# A minibinder for the Nif3-like protein of Mycoplasmopsis pullorum

The starting design is a 94-residue minibinder that lays a strand and a long helix against a Nif3-like dinuclear metal center hexameric protein from Mycoplasmopsis pullorum. The structures and binding effects described here may be plausible, but all are computed, not measured.

Target: MQIKKITDYLLNKYPLSNAEIWDPTGWAIKFRLSEKLTGVMIAIDLTKEVLEKAIELNCNLIITHHPFLFEKTRELELLKAPYKKEMIQIIREKRINVIGFHTNYDNDAYGTSYQIARYLGMENNVTYKDFGYPVSVSYNIKFNAVIHK

Starting binder: HLKIVIATPEGSIVIRGIGSREERAETLQEFYEKFFKKDGPASEALFKLFRAAFEALRKADDDDKEDERILELISDAIRAMNTMEFLPEEAKDG

A model of the two together, with the target as the first chain:
Amino acid sequence: MQIKKITDYLLNKYPLSNAEIWDPTGWAIKFRLSEKLTGVMIAIDLTKEVLEKAIELNCNLIITHHPFLFEKTRELELLKAPYKKEMIQIIREKRINVIGFHTNYDNDAYGTSYQIARYLGMENNVTYKDFGYPVSVSYNIKFNAVIHK
Amino acid sequence: HLKIVIATPEGSIVIRGIGSREERAETLQEFYEKFFKKDGPASEALFKLFRAAFEALRKADDDDKEDERILELISDAIRAMNTMEFLPEEAKDG
Repeated sequence: MQIKKITDYLLNKYPLSNAEIWDPTGWAIKFRLSEKLTGVMIAIDLTKEVLEKAIELNCNLIITHHPFLFEKTRELELLKAPYKKEMIQIIREKRINVIGFHTNYDNDAYGTSYQIARYLGMENNVTYKDFGYPVSVSYNIKFNAVIHK
Repeated sequence: HLKIVIATPEGSIVIRGIGSREERAETLQEFYEKFFKKDGPASEALFKLFRAAFEALRKADDDDKEDERILELISDAIRAMNTMEFLPEEAKDG
């Protein structure tokens, strides 16, 4: 299976157009997507530890929730997060593809708010805004106390 | 063979389409006991997704249907991981 097949499937499921305007979600680092997928690493954040594990397990695709690169330029990114310089060098040498699914995932109809509600048995309390996108979940007083703790 | 790796705060979970049904079931049980608390609500949700993922991989012995099931497994793994991030942590008292 090609890397492109997985990333196209996920981008069709969680379109970048669903993301907040401020959100640098999507591709952080991209190489040849026609290459065969050898392994996929799924993580909240691309940390040094996650990268090391991805290399050990021969993963050529890393999927994160939080964008790996937040800033408009590489220079500003490395000023704020200098430890990423070495990581980016290694990612490029190993030709590892890195893509984020952040607010485009969270804003999906079955995204983060819905999954939290489903887990707590409250999926019928999900409130949709603007053409079916979930933006809030209504909670009773007992549930709100648990969430805020 | 394709590997799906889920990084958690307590370690990495490696899902492989290698081994017999029994070996994969034992592997899933060991990962559950090692990385997920038995009574944790987030652990239960993640365990159910892992069980579904293992069953999908077992059924993916067919050619073209294998790809579709793997794509759904990756999507479900992303969903489970993101859900676990936002659920309350249940701390055991000392």

The binder's first strand pairs backbone to backbone with the target strand carrying Val40 and Ile42. Binder helix 3 runs from target Met1 and Lys5, across Ile6 and Leu10, to His65 and Ile116, while helix 2 reaches target Tyr119. Each step mutates the best binder so far, which I call the template.

## The paired strand and the later turns of helix 3

The binder with phenylalanine in place of Leu2, valine in place of Lys3 and glutamine in place of Gly94 should, by prediction, bind more avidly than the start. Leu2 reaches only target Leu37, whereas the larger ring also covers Met1 and Thr38. Val3, a good strand former, extends the backbone pairing to target Thr38, and position 94 remains free. A better-seated strand probably explains the gain, though no mutation is isolated. This becomes the template.

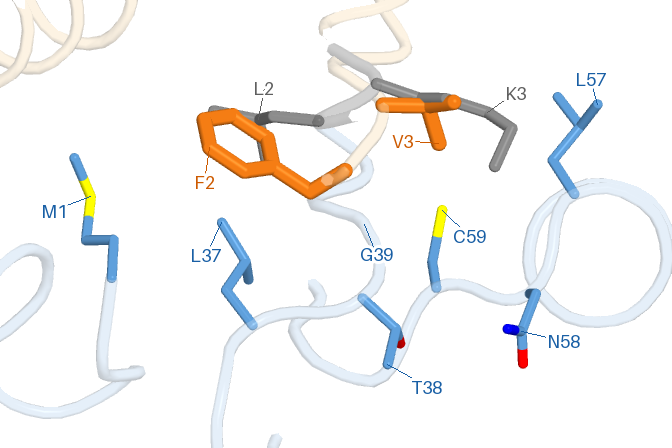
Phenylalanine in place of Leu2 and valine in place of Lys3 near target Met1, Leu37 and Thr38, with old side chains gray, new ones orange and target residues blue. Dashes in these pictures mark polar contacts in a single prediction; only those that persist from model to model count as bonds in the text.

The next step puts lysine in place of Arg58, glutamine in place of Arg79 and alanine in place of Asn82, and the predicted outcome is essentially no change. Position 58 makes no lasting contact. Gln79 still lies against target Tyr105 and Gln115, and Ala82 against His65 and Tyr105. Binder Ser75 gains hydrogen bonds to target Lys13 and Tyr14, but Ile78 loses target Ile42. The template stays.

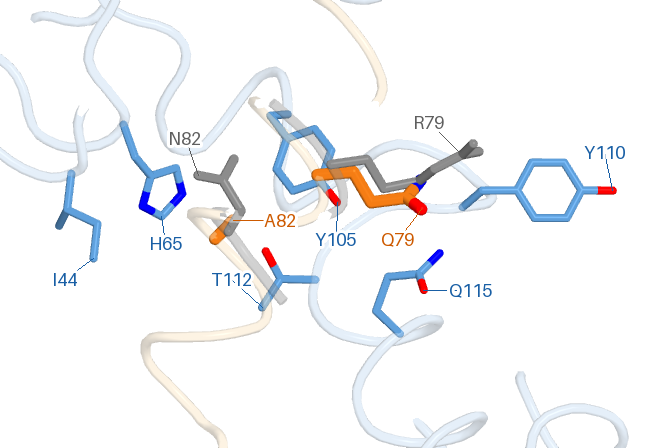
Glutamine in place of Arg79 and alanine in place of Asn82, beside target His65, Tyr105 and Gln115.

The variant with isoleucine in place of Val5, valine in place of Ala7 and arginine in place of Glu72 is expected to lose much of its affinity. It cannot be placed reliably. In the template, Val5 and Ala7 pair with the target strand, their side chains against its Met41, Leu57 and Ala43, while Glu72 only grazes target Tyr9. Extra bulk may pry the strands apart.

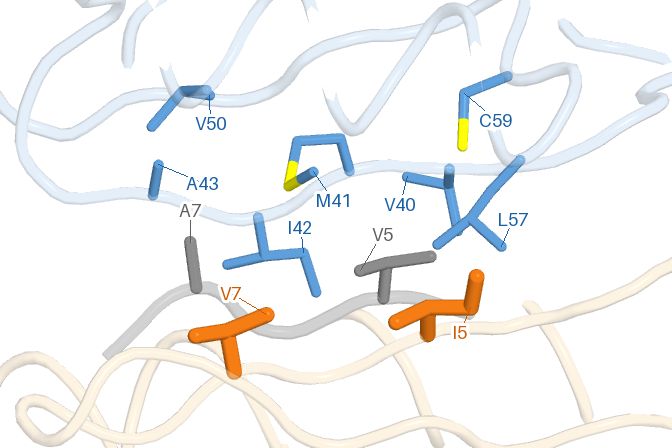
Isoleucine in place of Val5 and valine in place of Ala7, overlaid on the earlier pose near target Met41, Ala43 and Leu57.

Leucine in place of Val3, with glutamine in place of Phe86, appears inconsequential for predicted binding. Leu3 trades the backbone bond to target Thr38 for contact with Leu57. Gln86 keeps target Thr112 but gives up His65 and Ile116, which suggests the ring is dispensable. Neither mutation is kept.

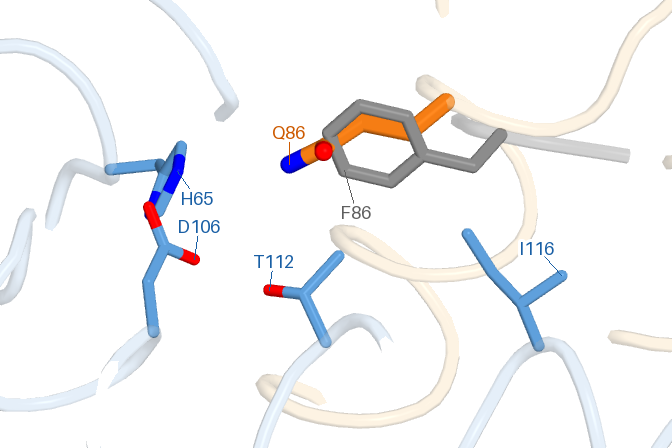
Glutamine in place of Phe86, near target His65, Thr112 and Ile116.

## Helix 3 and the target's N-terminal region

Of the template and a variant with histidine in place of Leu71 and tyrosine in place of Phe86, the better predicted binder is the template, by far. No dependable complex emerges. Leu71 normally nestles among target Lys5, Ile6 and Tyr9, where a flat, polar ring may fit poorly, although the hydroxyl added at 86 could contribute.

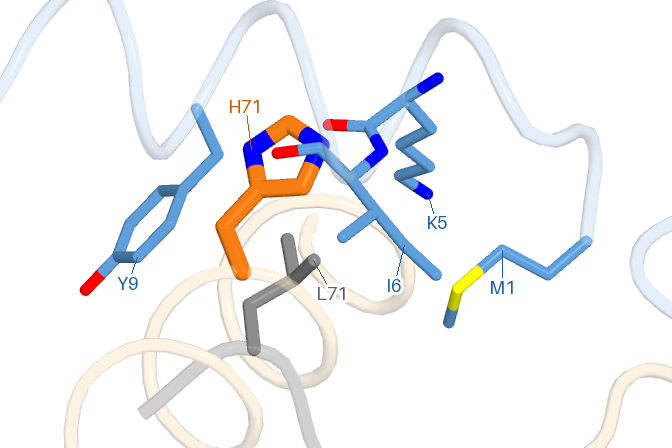
Histidine in place of Leu71, overlaid on the earlier pose beside target Lys5, Ile6 and Tyr9.

With glycine in place of Asp67, isoleucine in place of Leu71 and valine in place of Ile74, predicted affinity goes down. The variant's position is uncertain. Glycine cannot make Asp67's salt bridge to target Lys5 and tends to loosen helices, while the other mutations reshape the surface that meets target Ile6. Any of these could be responsible.

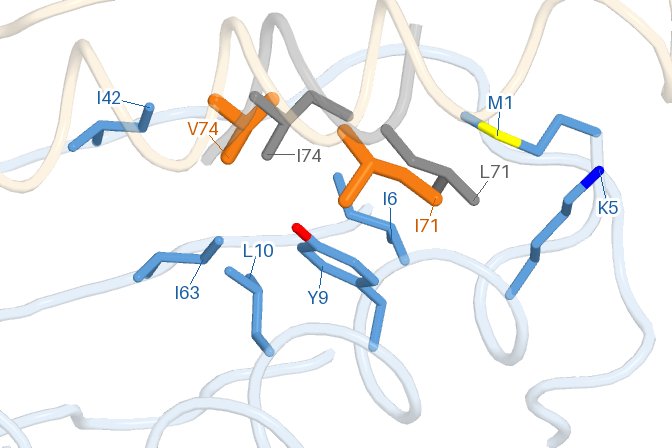
Isoleucine in place of Leu71 and valine in place of Ile74, near target Ile6, Tyr9 and Leu10.

The binder with leucine in place of Phe2, leucine in place of Ile6 and tryptophan in place of Glu85 is predicted to bind about as avidly as the template. The pose shifts, and Leu2 retains only target Leu37. Trp85 keeps target Ile44 but lacks the glutamate's hydrogen bonds to His65 and His66. Binder Leu6 now rests against target Ile42, perhaps compensating. The template stands.

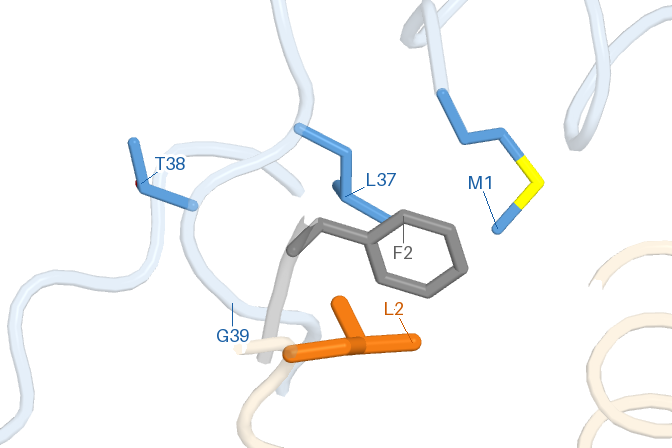
Leucine in place of Phe2, near target Met1, Leu37 and Thr38.

Next come serine in place of Asp67 and phenylalanine in place of Leu71, and the computed outcome is a steep decline. The model finds no convincing arrangement. Serine lacks the charge that pairs with target Lys5, and phenylalanine may be too broad for leucine's niche beside target Ile6 and Tyr9.

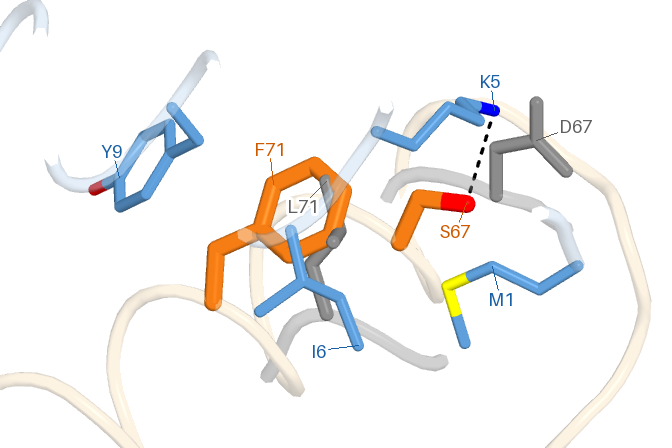
Serine in place of Asp67 and phenylalanine in place of Leu71, beside target Met1, Lys5, Ile6 and Tyr9.

The variant with valine in place of Leu71 and threonine in place of Ile78 is predicted to lose affinity. Val71 keeps leucine's partners, but the smaller, polar Thr78 loses target Leu10 and only brushes Ile42 and Ile63. The binder shifts, drawing Phe2 off target Leu37 and bringing Arg79 near the like-charged target Arg118. An underfilled hydrophobic patch at 78 seems the likelier cause.

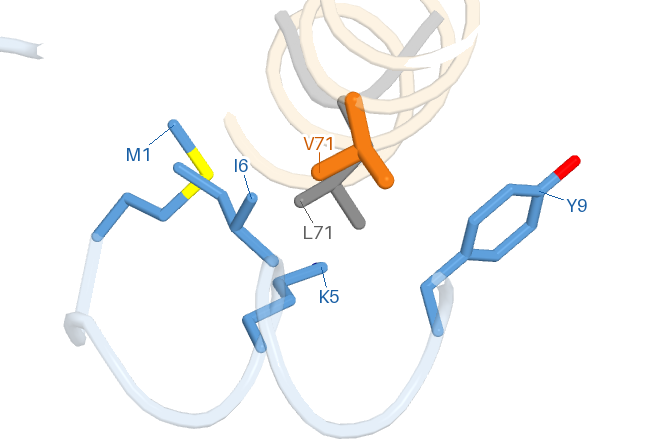
Valine in place of Leu71, beside target Lys5, Ile6 and Tyr9.

Phenylalanine in place of Leu71, proline in place of Ala77 and tyrosine in place of Arg79 together appear highly detrimental to predicted binding. No trustworthy pose results. Ala77 hardly touches target Ile42, but proline there would be expected to kink the helix. The new rings, one facing target Tyr9 and the other Tyr105, may add to the trouble.

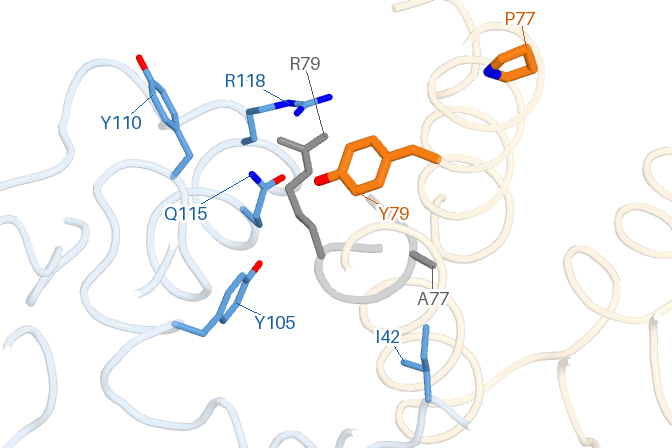
Proline in place of Ala77 and tyrosine in place of Arg79, overlaid on the earlier pose near target Ile42, Tyr105 and Gln115.

Between the template and a variant with glutamate in place of Val14, alanine in place of Ile70 and histidine in place of Arg79, the prediction strongly favors the template. The variant has no well-defined placement. Val14 only skims target Leu57, Ile70 touches Met1, and Arg79 meets Tyr105 and Gln115. These peripheral contacts hardly explain so large a loss; a charge in the binder's second strand might disturb its fold.

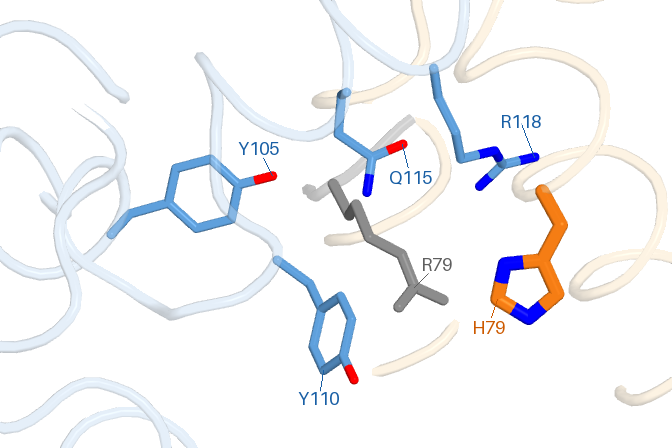
Histidine in place of Arg79, overlaid on the earlier pose near target Tyr105 and Gln115.

## The ends and middle of helix 3

With asparagine in place of Ile70, lysine in place of Phe86 and leucine in place of Glu90, predicted affinity goes up. The pose shifts: Asn70 largely releases target Met1, which binder Leu71 picks up. Lys86 holds none of the ring's contacts, and Leu90 just reaches target Tyr139, where the glutamate had no partner. The contacts offer little explanation, but this is the new template.

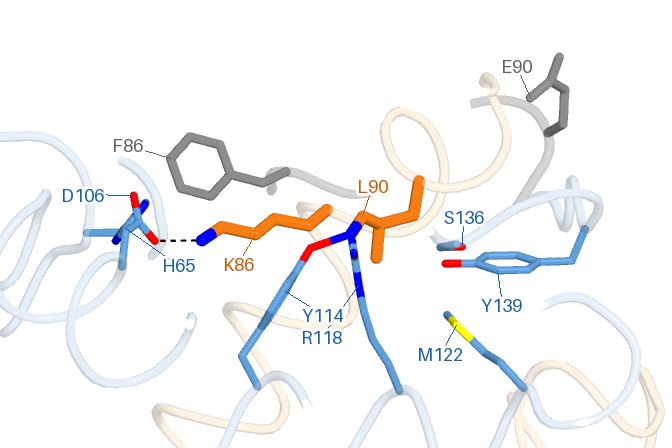
Lysine in place of Phe86 and leucine in place of Glu90, with the old binder overlaid on the new pose, near target His65, Arg118 and Tyr139.

The binder with leucine in place of Phe2, aspartate in place of Glu10 and leucine in place of Ile74 should bind far less avidly, according to the model. Its docking is unresolved. Glu10 has no stable partner, and Leu2 was tolerated earlier in other company. Suspicion therefore falls on position 74, where isoleucine's branching may suit target Ile6 and Val40.

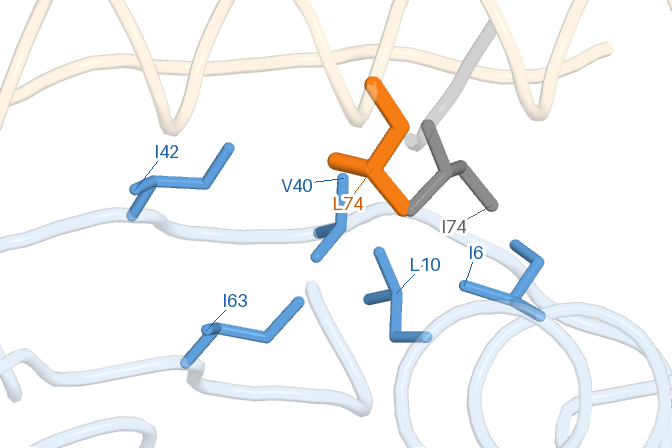
Leucine in place of Ile74, near target Ile6, Leu10 and Val40.

A further step brings asparagine in place of Asp67 and methionine in place of Ile78, and the modelled outcome is a sharp decline. No credible pose is found. Asparagine keeps aspartate's shape without the charge for target Lys5. Flexible methionine may fit less snugly than isoleucine among target Leu10, Ile42, Ile63 and Tyr105.

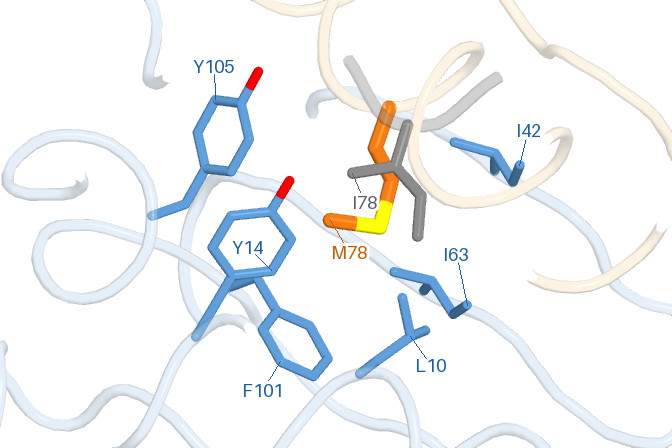
Methionine in place of Ile78, among target Leu10, Ile42, Ile63 and Tyr105.

The variant with tyrosine in place of Leu71 and serine in place of Lys86 is expected to lose a great deal of affinity. It adopts a different pose, in which neither new residue engages the target. Lys86 had no contact to lose, whereas Leu71 touched target Met1, Lys5, Ile6 and Tyr9, so the ring at 71 is again the main suspect.

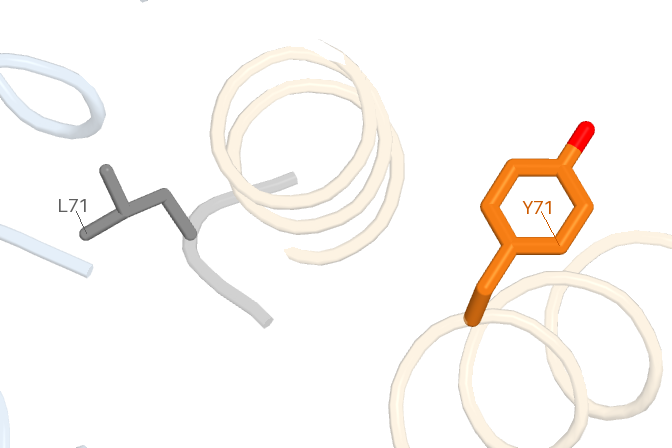
Tyrosine in place of Leu71, with the old binder overlaid on the new pose and no target residue close enough to draw.

Tryptophan in place of Asp67, with phenylalanine in place of Ile74, appears severely detrimental to computed binding. The complex cannot be modelled with confidence. The salt bridge to target Lys5 is again impossible, and a ring at 74 probably crowds target Ile6 and Val40.

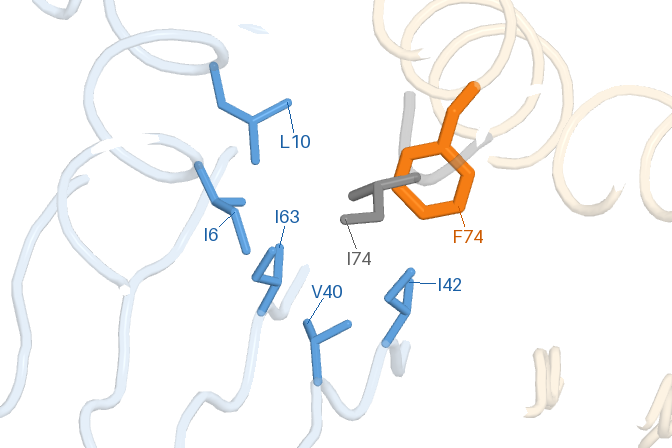
Phenylalanine in place of Ile74, overlaid on the earlier pose near target Ile6 and Val40.

## Helix 2 and position 79

Of the template and a variant with aspartate in place of Arg51 and glutamine in place of Arg79, the better predicted binder is the variant, by a wide margin. In this template Arg79 sits near the positive target Lys13. Neutral Gln79 removes that repulsion, keeps target Tyr105 and hydrogen-bonds to Tyr14. As the pose shifts, binder Asn82 gains a hydrogen bond to target His65. Asp51 makes no contact, but may help through overall charge. Gln79 brought no gain earlier, alongside Ala82, so its value may depend on context. Both mutations enter the template.

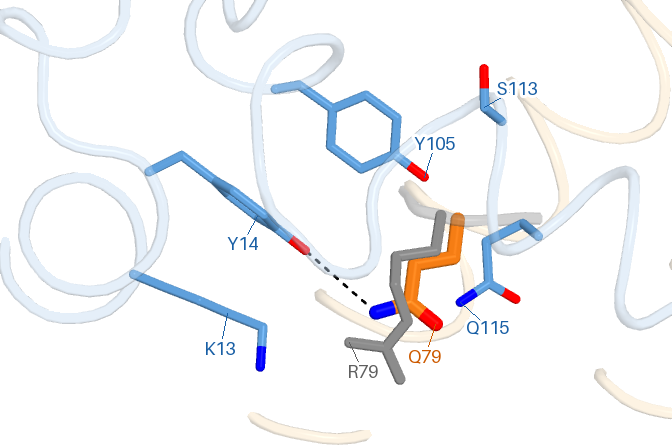
Glutamine in place of Arg79, near target Lys13, Tyr14 and Tyr105.

With lysine in place of Glu44 and valine in place of Lys48, predicted affinity drops steeply. Val48 removes a like-charge encounter with target Arg118 and touches both it and Tyr119, but Lys44 nearly loses the glutamate's hold on Tyr119. The binder shifts, separating Ile78 from target Tyr105 and breaking Asn82's bond to target His65. Local gains seem to be outweighed by unseating helix 3.

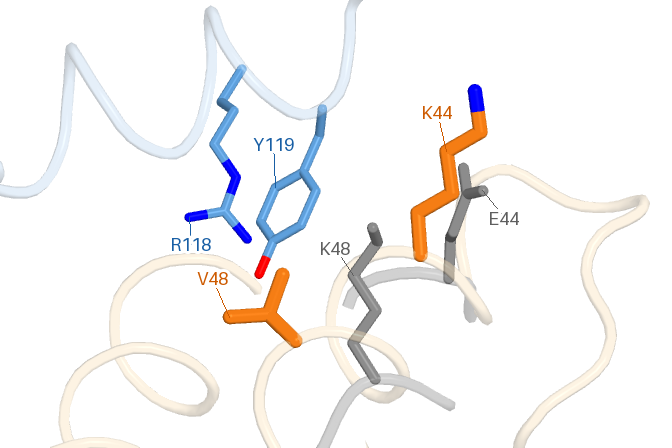
Lysine in place of Glu44 and valine in place of Lys48, beside target Arg118 and Tyr119.

## The whole interface

The best design is the template carrying Phe2, Val3, Asp51, Asn70, Gln79, Lys86, Leu90 and Gln94, predicted to bind far better than the start. In its confidently modelled complex, Lys86 now reaches target Thr112 and Ile116, and Leu90 meets Ile116 and Ala145.

Final binder: HFVIVIATPEGSIVIRGIGSREERAETLQEFYEKFFKKDGPASEALFKLFDAAFEALRKADDDDKEDERNLELISDAIQAMNTMEKLPELAKDQ

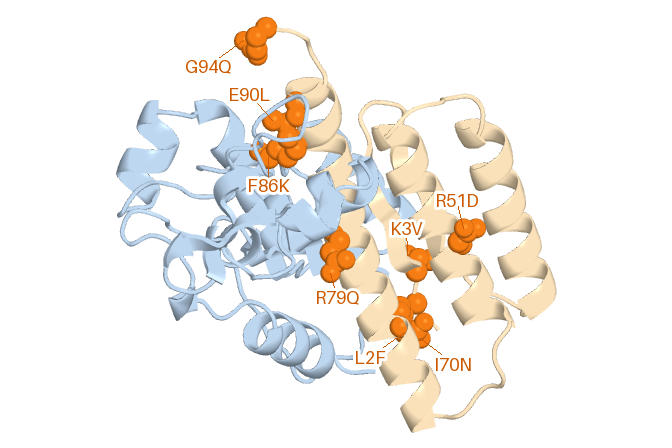
The final complex, with the target pale blue, the binder pale orange and side chains that differ from the start as orange spheres.

The predictions favor a binder strand paired along target Thr38 to Ile42, with a hydrophobic residue at 2 and compact side chains at 5 and 7. On helix 3 they favor Asp67 opposite target Lys5, with Leu71, Ile74 and Ile78 fitted to the hydrophobic surface of target Ile6, Tyr9, Leu10 and Ile42. Every variant altering one of these four fares worse, though always with other mutations present. Farther along, neutral hydrogen-bonding residues at 79 and 82 suit target Tyr14 and His65, while 70 and 86 can be polar. They disfavor rings at 71 and 74, loss of the charge at 67, proline within helix 3, positive charge near target Lys13, and helix 2 changes that pull the long helix out of place.